# Designing a minibinder for a WXG100 family protein

The target is a WXG100 family type VII secretion target from Eubacteriales.

Target sequence: MAKSNSSGQVNHLDTINFNETILAFNGYIKRYEGIVSSVDQITGQVLARWDGVGHDAFEKDCKQVQLNLKDIAGIMYDLRDALTNAHSEYMKTDNSLSKSFES

Starting binder, 71 residues: DDDDDDEEEFEEAKERLRIALEDLGEGVEDMEDIVEDLDDDEIRPIVAIQVAIIEEMIEWLEPVLDKLFGD

Here is the predicted structure of the unmutated complex.
Amino acid sequence: MAKSNSSGQVNHLDTINFNETILAFNGYIKRYEGIVSSVDQITGQVLARWDGVGHDAFEKDCKQVQLNLKDIAGIMYDLRDALTNAHSEYMKTDNSLSKSFES
Amino acid sequence: DDDDDDEEEFEEAKERLRIALEDLGEGVEDMEDIVEDLDDDEIRPIVAIQVAIIEEMIEWLEPVLDKLFGD
């Protein structure tokens, strides 16, 4: 498969490359979620040890970071769904041409 | 047949992600400032690790997103 055209790269993704792209993106999402989980655990350990002034302010900052991290995860899932949907539309056109329960 | 809606939704999701990553970067900078002011032998290194993990994640995530969804 030739990759000499950037516009053609998007339209020239075959099914194998498209699946590889989604698989890679799923892997990045899982890695991202693992990091978010680690951040949540670390935050809990800090807050359990923090007895001084500033505990509530730091907790608020950490909760906001956690909300931002979860929001990003949701957007990444939305982008993955959009990519999967675009691939499904491409495959649907091909299937409707070949067969729809006719011999 | 109204594929314009799909393209607009895709571009909006990319813009939302860009904004969310900027907001995350600002939150990490606030935490980094906290690390600089901390004089606690247990909490400072734990917060510094948290900041470093998030910063490294942003650095590897941005090129991936640009490759997959950028122009």
């Amino acid at each position: 498969m030739a990759k000499s055209n950037s516009s053609g790269q998007v339209n020239h993704l075959d099914t194998i490359n498209f699946n590889e792209t989604i698989l890679a993106f799923n892997g990045y999402i899982k890695r991202y979620e693992g990091i978010v989980s680690s951040v949540d655990q670390i935050t809990g350990q800090v807050l359990a040890r923090w007895d001084g002034v500033g505990h509530d302010a730091f907790e608020k900052d950490c909760k906001q970071v956690q909300l931002n991290l979860k929001d990003i995860a949701g957007i990444m899932y939305d982008l993955r769904d959009a990519l999967t949907n675009a691939h499904s539309e491409y495959m649907k056109t091909d299937n409707s041409l070949s067969k729809s329960f006719e011999s | 047949d109204d594929d314009d809606d799909d393209e607009e939704e895709f571009e909006e999701a990319k813009e939302r992600l860009r904004i969310a990553l900027e907001d995350l970067g600002e939150g990490v900078e606030d935490m980094e400032d906290i690390v600089e002011d901390l004089d606690d032998d247990e909490i400072r290194p734990i917060v510094a690790i948290q900041v470093a993990i998030i910063e490294e994640m942003i650095e590897w995530l941005e090129p991936v997103l640009d490759k997959l969804f950028g122009d």

All structures and binding effects here are predicted by computation, not measured in a laboratory.

## The two binder helices

Problem: The starting binder, the first parent, has no reliably modelled position on the target. What do K14R in helix 1 and I46Y in helix 2 do?

Solution: The variant is inferior by the score and is dropped. Its placement is also uncertain, so no contacts explain the decline.

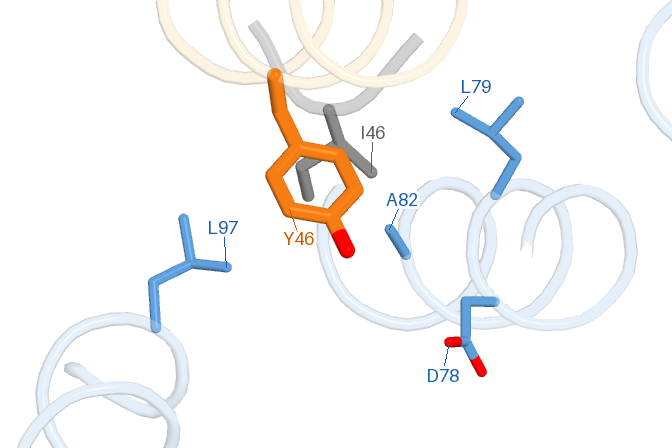
I46Y near target D78, L79, A82 and L97, with the old binder laid onto the new pose (old side chain gray, new orange, target residues blue). Throughout, dashed lines are the polar contacts of just the one model drawn; the description keeps to bonds found in a majority of the models.

Problem: Neither A20 nor I34 in binder helix 1 has dependable contacts. How does a variant with A20K and I34Q compare?

Solution: It comes out far ahead in the prediction and becomes the parent. K20 lies against target D71 and I72 and forms a salt bridge with D71. Q34 rests on target A57 and F58 and hydrogen-bonds to D61. These two polar anchors may together fix the helix in place.

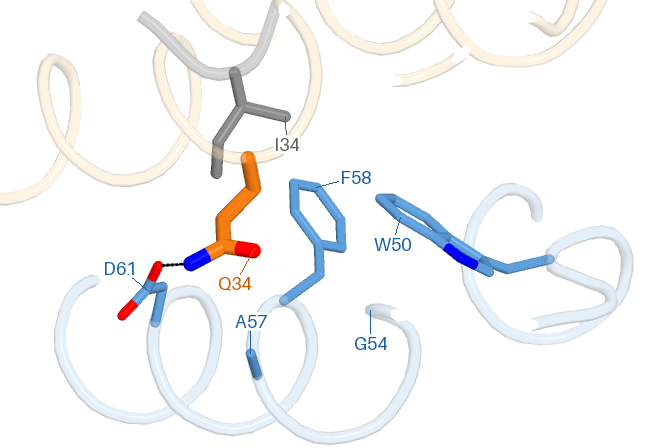
I34Q with target W50, G54, A57, F58 and D61.

Problem: Binder L24 in helix 1 touches target L69 and I72, while binder I46 touches target V46 and R49. What follows from L24Y and I46S?

Solution: The pair is predicted to be strongly deleterious, and the model no longer settles on a binding position. Tyrosine may crowd an aliphatic patch, while serine probably leaves too little nonpolar surface against target V46.

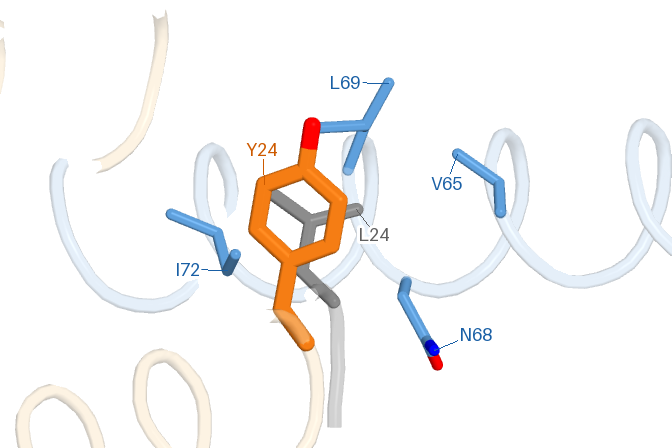
L24Y with target V65, N68, L69 and I72.

Problem: In binder helix 1, M31 meets target F58 and V65, and V35 only grazes F58. What happens with M31A and V35N?

Solution: The variant falls far behind in the prediction and has no reliable placement. Alanine cannot match methionine's reach, which likely leaves a gap. Asparagine, a poor helix former, could also contribute.

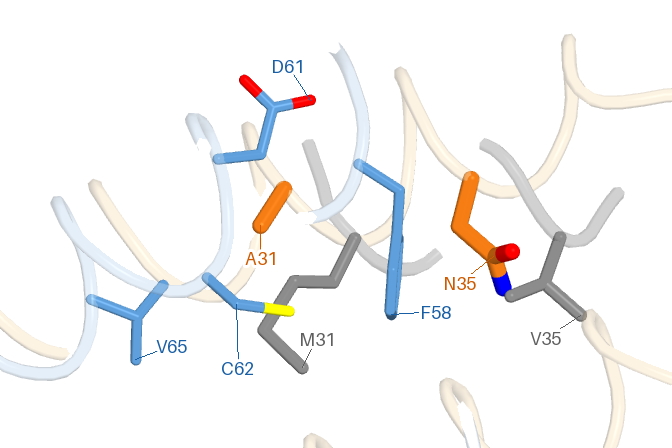
M31A and V35N with target F58, D61, C62 and V65.

Problem: Binder K20 pairs with target D71 and leans on I72, and binder I54 in helix 2 contacts target V39. What is the effect of K20M with I54E?

Solution: The variant is predicted to bind much more weakly, and its pose becomes uncertain. Methionine cannot form the salt bridge, and glutamate brings charge to a nonpolar contact. Either could be responsible.

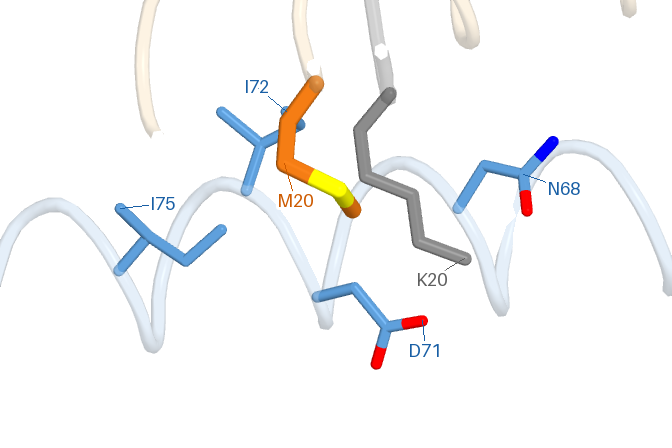
K20M with target N68, D71, I72 and I75.

Problem: Binder R16 in helix 1 touches target I75 and forms a salt bridge with D78. Binder M57 in helix 2 lies on target Y32 and I35. How do R16M and M57K fare?

Solution: The variant is far inferior by the score, with no dependable pose. Placing lysine's charge against a hydrophobic patch is a plausible cause, although arginine's charge is removed at the same time.

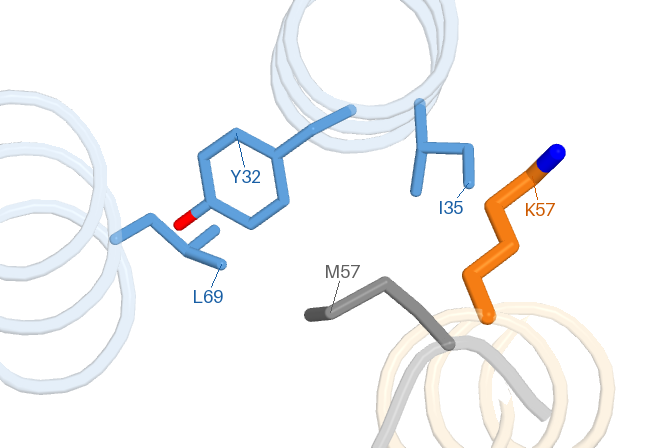
M57K with target Y32, I35 and L69, the variant laid onto the parent's pose.

Problem: With binder R16 still on target I75 and D78, and binder V35 skimming target F58, what do R16Y and V35T do?

Solution: They are predicted to be neutral, so the parent stays. Y16 keeps target I75 without the salt bridge, and T35 reaches target W50. Binder K20 and L24 also gain contact with target N68. The bridge thus seems dispensable here, which casts more suspicion on M57K in the previous variant.

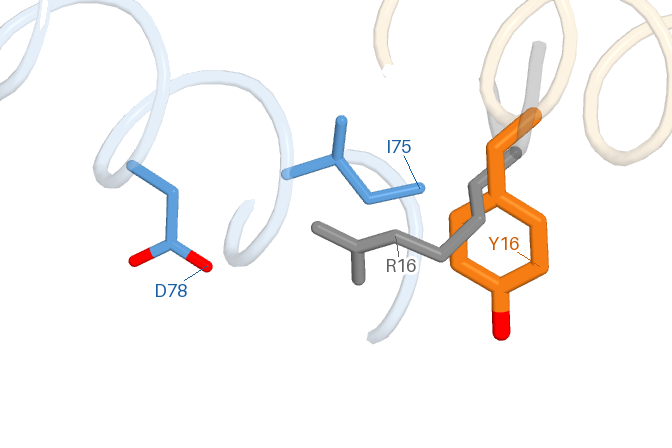
R16Y with target I75 and D78.

## The binder loop and the aromatic patches

Problem: L38, in the loop between the binder helices, rests on target W50. Binder I49 in helix 2 just brushes target I42. What comes of L38M and I49L?

Solution: The variant comes out behind in the prediction. M38 still meets target W50, while L49 has no lasting contact. So small a change does not clearly explain the result, though flexible methionine may cost more to hold still.

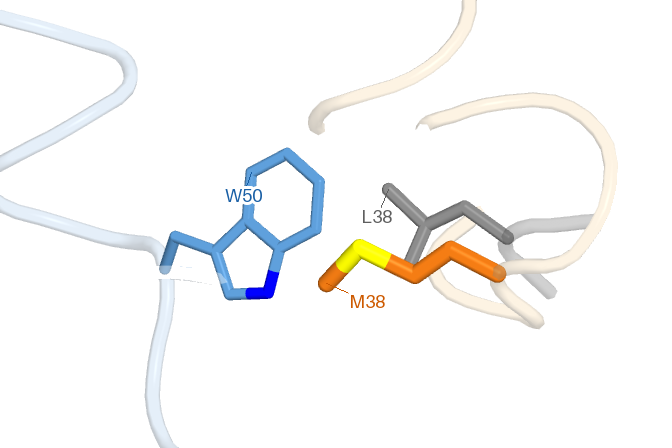
L38M with target W50.

Problem: Binder L38 touches target W50, and binder I54 touches target V39. Do the isomer swaps L38I and I54L matter?

Solution: The variant is about level by the score and is not kept. I38 retains target W50, and L54 adds target V65 and L69 to V39. Both sites appear to accept a similar hydrophobic side chain, but extra contacts need not bring a gain.

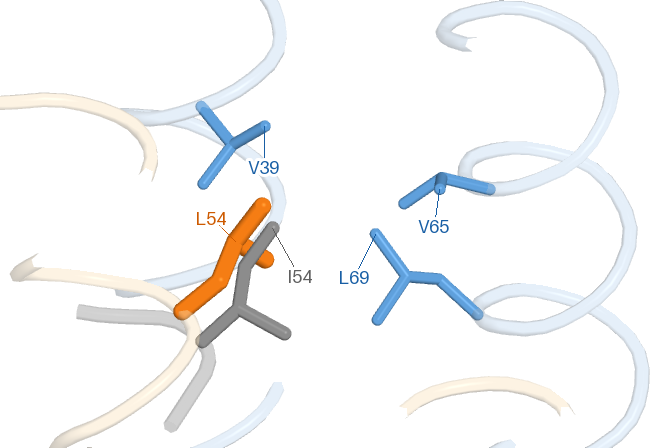
I54L with target V39, V65 and L69.

Problem: Binder F10 in helix 1 covers target L79, A82 and L83. Binder W60 in helix 2 covers target Y28, R31 and I35. What if they become smaller, through F10I and W60L?

Solution: The combination is predicted to be neutral, and the parent is unchanged. I10 keeps only target A82 and L60 only target Y28, while binder D3 comes near the like-charged target E89. The contacts do not explain this tolerance; a benefit at one site might mask a cost at the other.

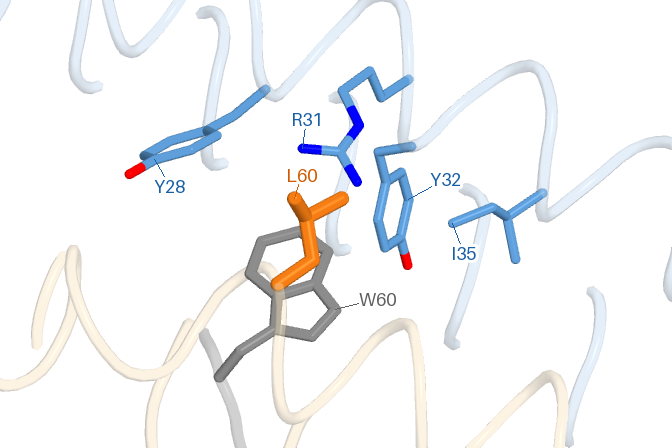
W60L with target Y28, R31, Y32 and I35.

Problem: Binder F10 again starts on target L79, A82 and L83, while binder D71, the chain's last residue, has no stable contact. What do F10V and D71L do?

Solution: The variant is superior by the score and becomes the parent. V10 keeps target A82 and L83, L71 stays off the target, and binder Q50 loses target V39. Valine may sit more comfortably here, or the very acidic binder may benefit from shedding a charge. The contacts cannot decide.

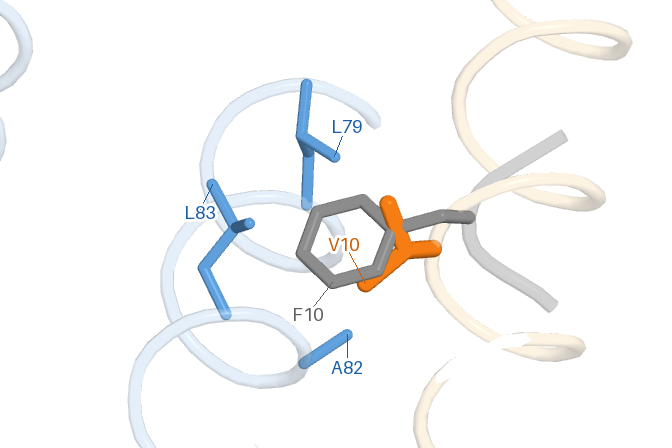
F10V with target L79, A82 and L83.

Problem: Binder V10 now touches target A82 and L83, binder I54 touches target V39, and binder W60 spans target Y28, R31, Y32 and I35. How do V10I, I54L and W60V fare together?

Solution: Binding is predicted to be much weaker. I10 keeps its partners and L54 again adds target V65 and L69, but V60 holds only target Y28. Binder L61 loses target M76, and binder L65 loses target F25. Since I54L appeared in a neutral variant, losing tryptophan's broad ring seems a likelier cause, possibly along with V10I.

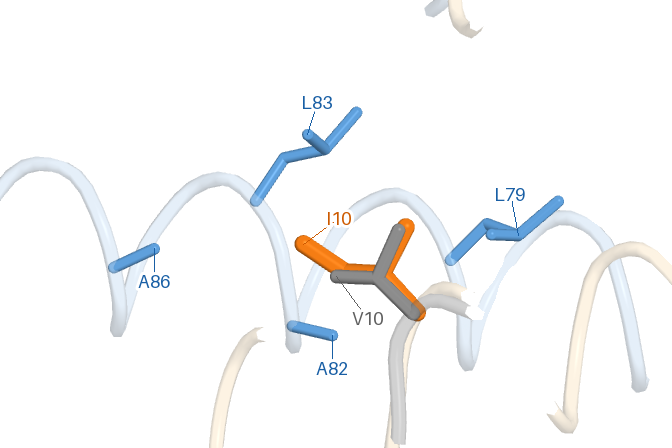
V10I with target L79, A82, L83 and A86.

Problem: In binder helix 2, I46 contacts target V46 and R49, and L61 contacts target Y32 and M76. What is the result of I46H and L61F?

Solution: The edits are predicted to be strongly deleterious. H46 hydrogen-bonds to target R49 but leaves V46, and F61 keeps both partners. Binder V47 moves from target V46 to W50, and binder L65 loses target F25. The rings may displace the helix, at a cost that one hydrogen bond does not repay.

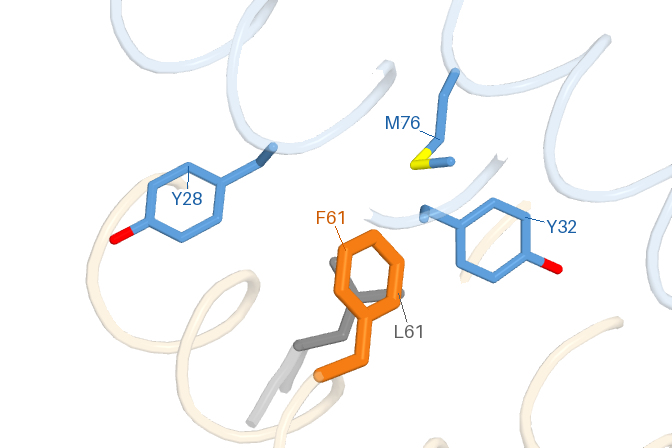
L61F with target Y28, Y32 and M76.

Problem: Binder L21 in helix 1 sits on target I72, and binder L38 on target W50. What do L21A and L38I do?

Solution: The variant ends up far behind in the prediction. A21 hardly reaches target I72, while I38 retains W50. Some contacts appear elsewhere, but binder V47, L61 and L65 lose target V46, M76 and F25, respectively. L38I was tolerated alongside I54L, so a cavity left by alanine is the likelier explanation.

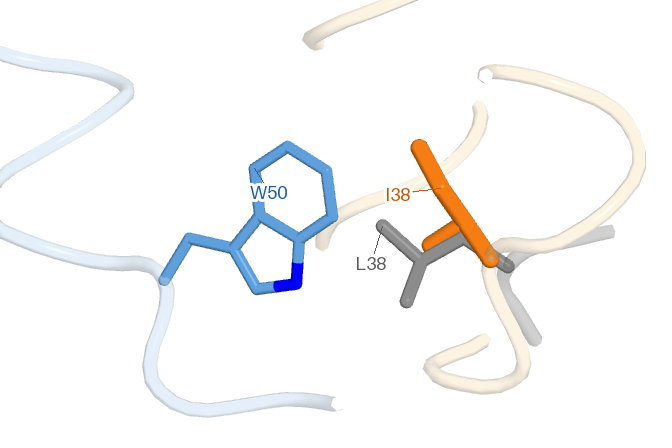
L38I with target W50.

## The helix ends and the flank of helix 2

Problem: Binder D3 in helix 1 has no regular partner. In binder helix 2, Q50 touches target I42 and hydrogen-bonds to T43, while I53 lightly brushes target I35, V39 and I42. What follows from D3F, Q50L and I53T?

Solution: The variant is predicted to bind more tightly and becomes the parent. F3 lies against target E89, L50 gives up the hydrogen bond and covers target V39 and I42, and T53 remains marginal. Binder F69 gains target V10. Leucine probably suits the aliphatic patch, and D3F removes an acid near a glutamate, but no edit can be credited alone.

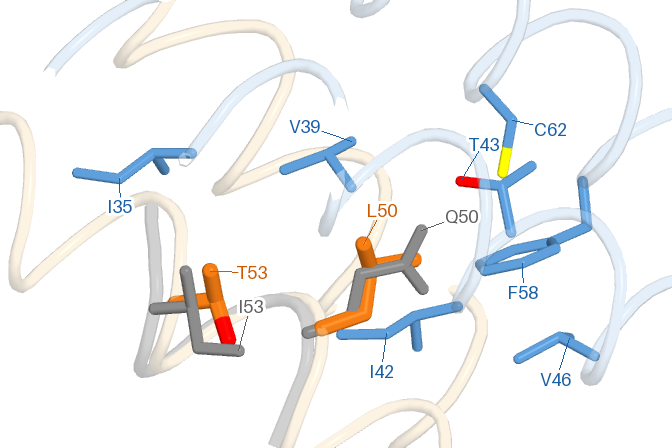
Q50L and I53T with target I35, V39, I42, T43, V46, F58 and C62.

Problem: In binder helix 1, E7 hydrogen-bonds to target H12 and A13 touches target L79. Binder K67 in helix 2 has no consistent contact. How do E7M, A13L and K67L compare?

Solution: They are predicted to be deleterious. M7 loses the hydrogen bond and only grazes target A86. L13 spreads over target I75, D78 and L79, and L67 reaches target T21. However, binder R16 loses its salt bridge, and binder L17 loses target I75 and M76. The bulkier L13 may wedge this stretch away from the target.

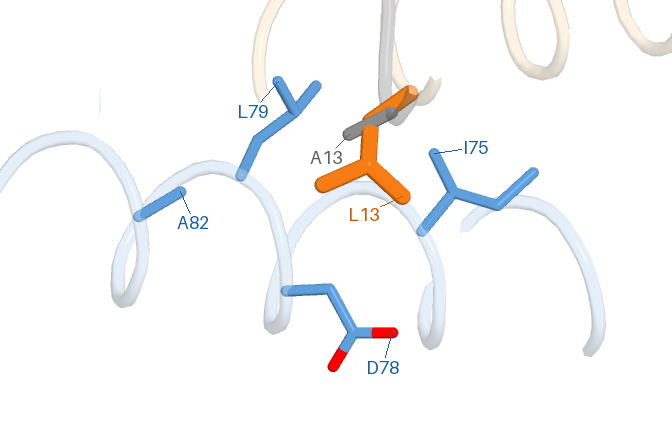
A13L with target I75, D78, L79 and A82.

Problem: Binder V10 rests on target A82 and L83, and binder K67 is free of the target. What about V10I with K67L?

Solution: This variant is inferior by the score. I10 trades target L83 for L79, and L67 finds no steady partner. Binder L17 loses target M76, and binder F69 loses target V10. The extra carbon at position 10 may disturb neighboring packing, though K67L could share the blame.

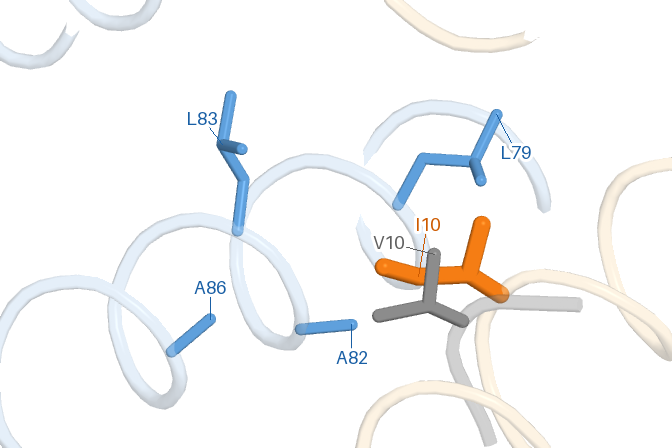
V10I with target L79, A82, L83 and A86.

Problem: From the same parent, V10I and K67L are joined by I49K, at a binder position that only skims target I42. What changes?

Solution: The variant comes out far behind the parent in the prediction. The previous variant's contact changes recur, while K49 now lies against target I42 and binder M31 gains target C62. Only I49K separates the two variants, so it apparently adds a cost, perhaps by setting a charge beside a hydrophobic side chain.

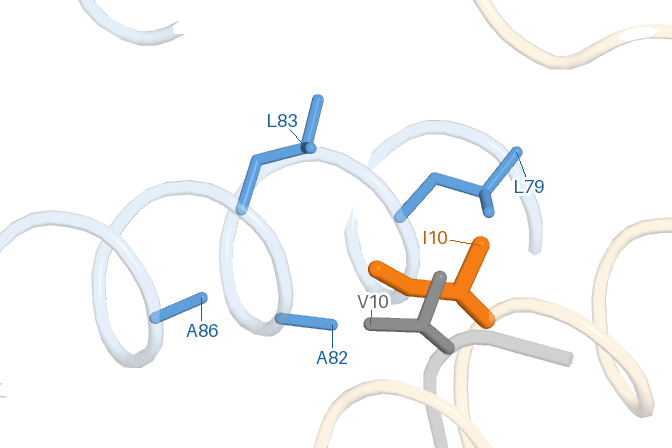
V10I, in the variant that includes I49K, with target L79, A82, L83 and A86.

Problem: Binder D6 in helix 1 touches target N85 and A86, and binder W60 covers target Y28, R31, Y32 and I35. What do D6S and W60L do?

Solution: The variant is predicted to bind far more weakly. S6 makes no lasting contact, and L60 keeps only target Y28 and R31. Binder V64 gains target F25, but binder F69 loses target V10 and L83. W60L was tolerated alongside F10I in an earlier parent, so either D6S is costly or tryptophan's value depends on its surroundings.

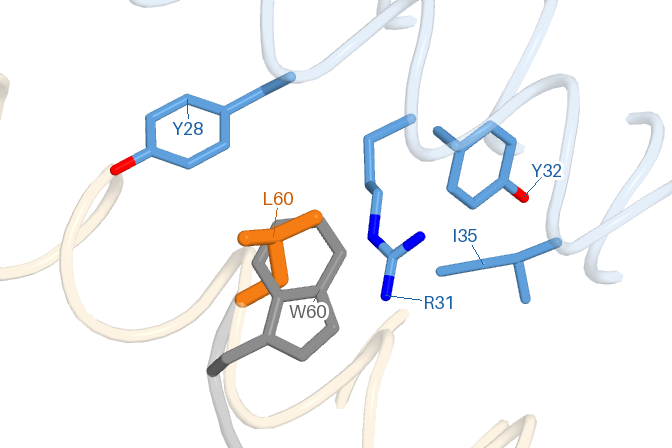
W60L with target Y28, R31, Y32 and I35.

## What the target wants from a binder

The best design carries A20K, I34Q, F10V, D71L, D3F, Q50L and I53T. It is far superior to the start by the score, and its interface is modelled with confidence.

Best binder: DDFDDDEEEVEEAKERLRIKLEDLGEGVEDMEDQVEDLDDDEIRPIVAILVATIEEMIEWLEPVLDKLFGL

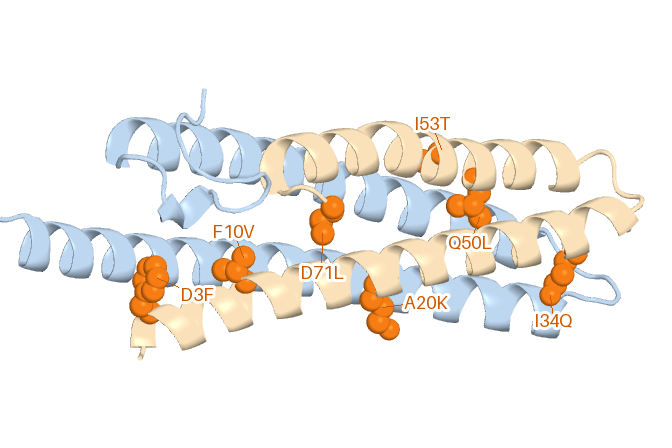
The whole final complex, with the target pale blue, the binder pale orange and side chains that differ from the start as orange spheres.

The predictions favor a long hydrophobic interface with polar anchors, though edits made in groups leave individual roles uncertain. On binder helix 1, lysine at 20 pairs with target D71, and glutamine at 34 bonds to target D61 and the backbone of F58. Leucines at 17, 21 and 24 gather around target I72, and methionine at 31 covers target F58 and V65. Small side chains seem to suit positions 10 and 13, with valine on target A82 and L83 and alanine on L79. Binder D6 and E7 are best retained.

In the binder loop, leucine or isoleucine at 38 meets target W50, and E42 pairs with target R49. On helix 2, the predictions favor aliphatic residues at 46, 50 and 54 along target V46, I42 and V39. They also favor methionine at 57, tryptophan at 60 and leucine at 61 around target Y32. Binder L65, L68 and F69 cover target F25.

The predictions argue against charges at binder positions 49, 54 and 57, alanine at 21 or 31, polar replacements at 46, and aromatic rings at 24 or 61. They generally disfavor shrinking W60, and they give little reward for new contacts that come at the expense of neighboring hydrophobic packing.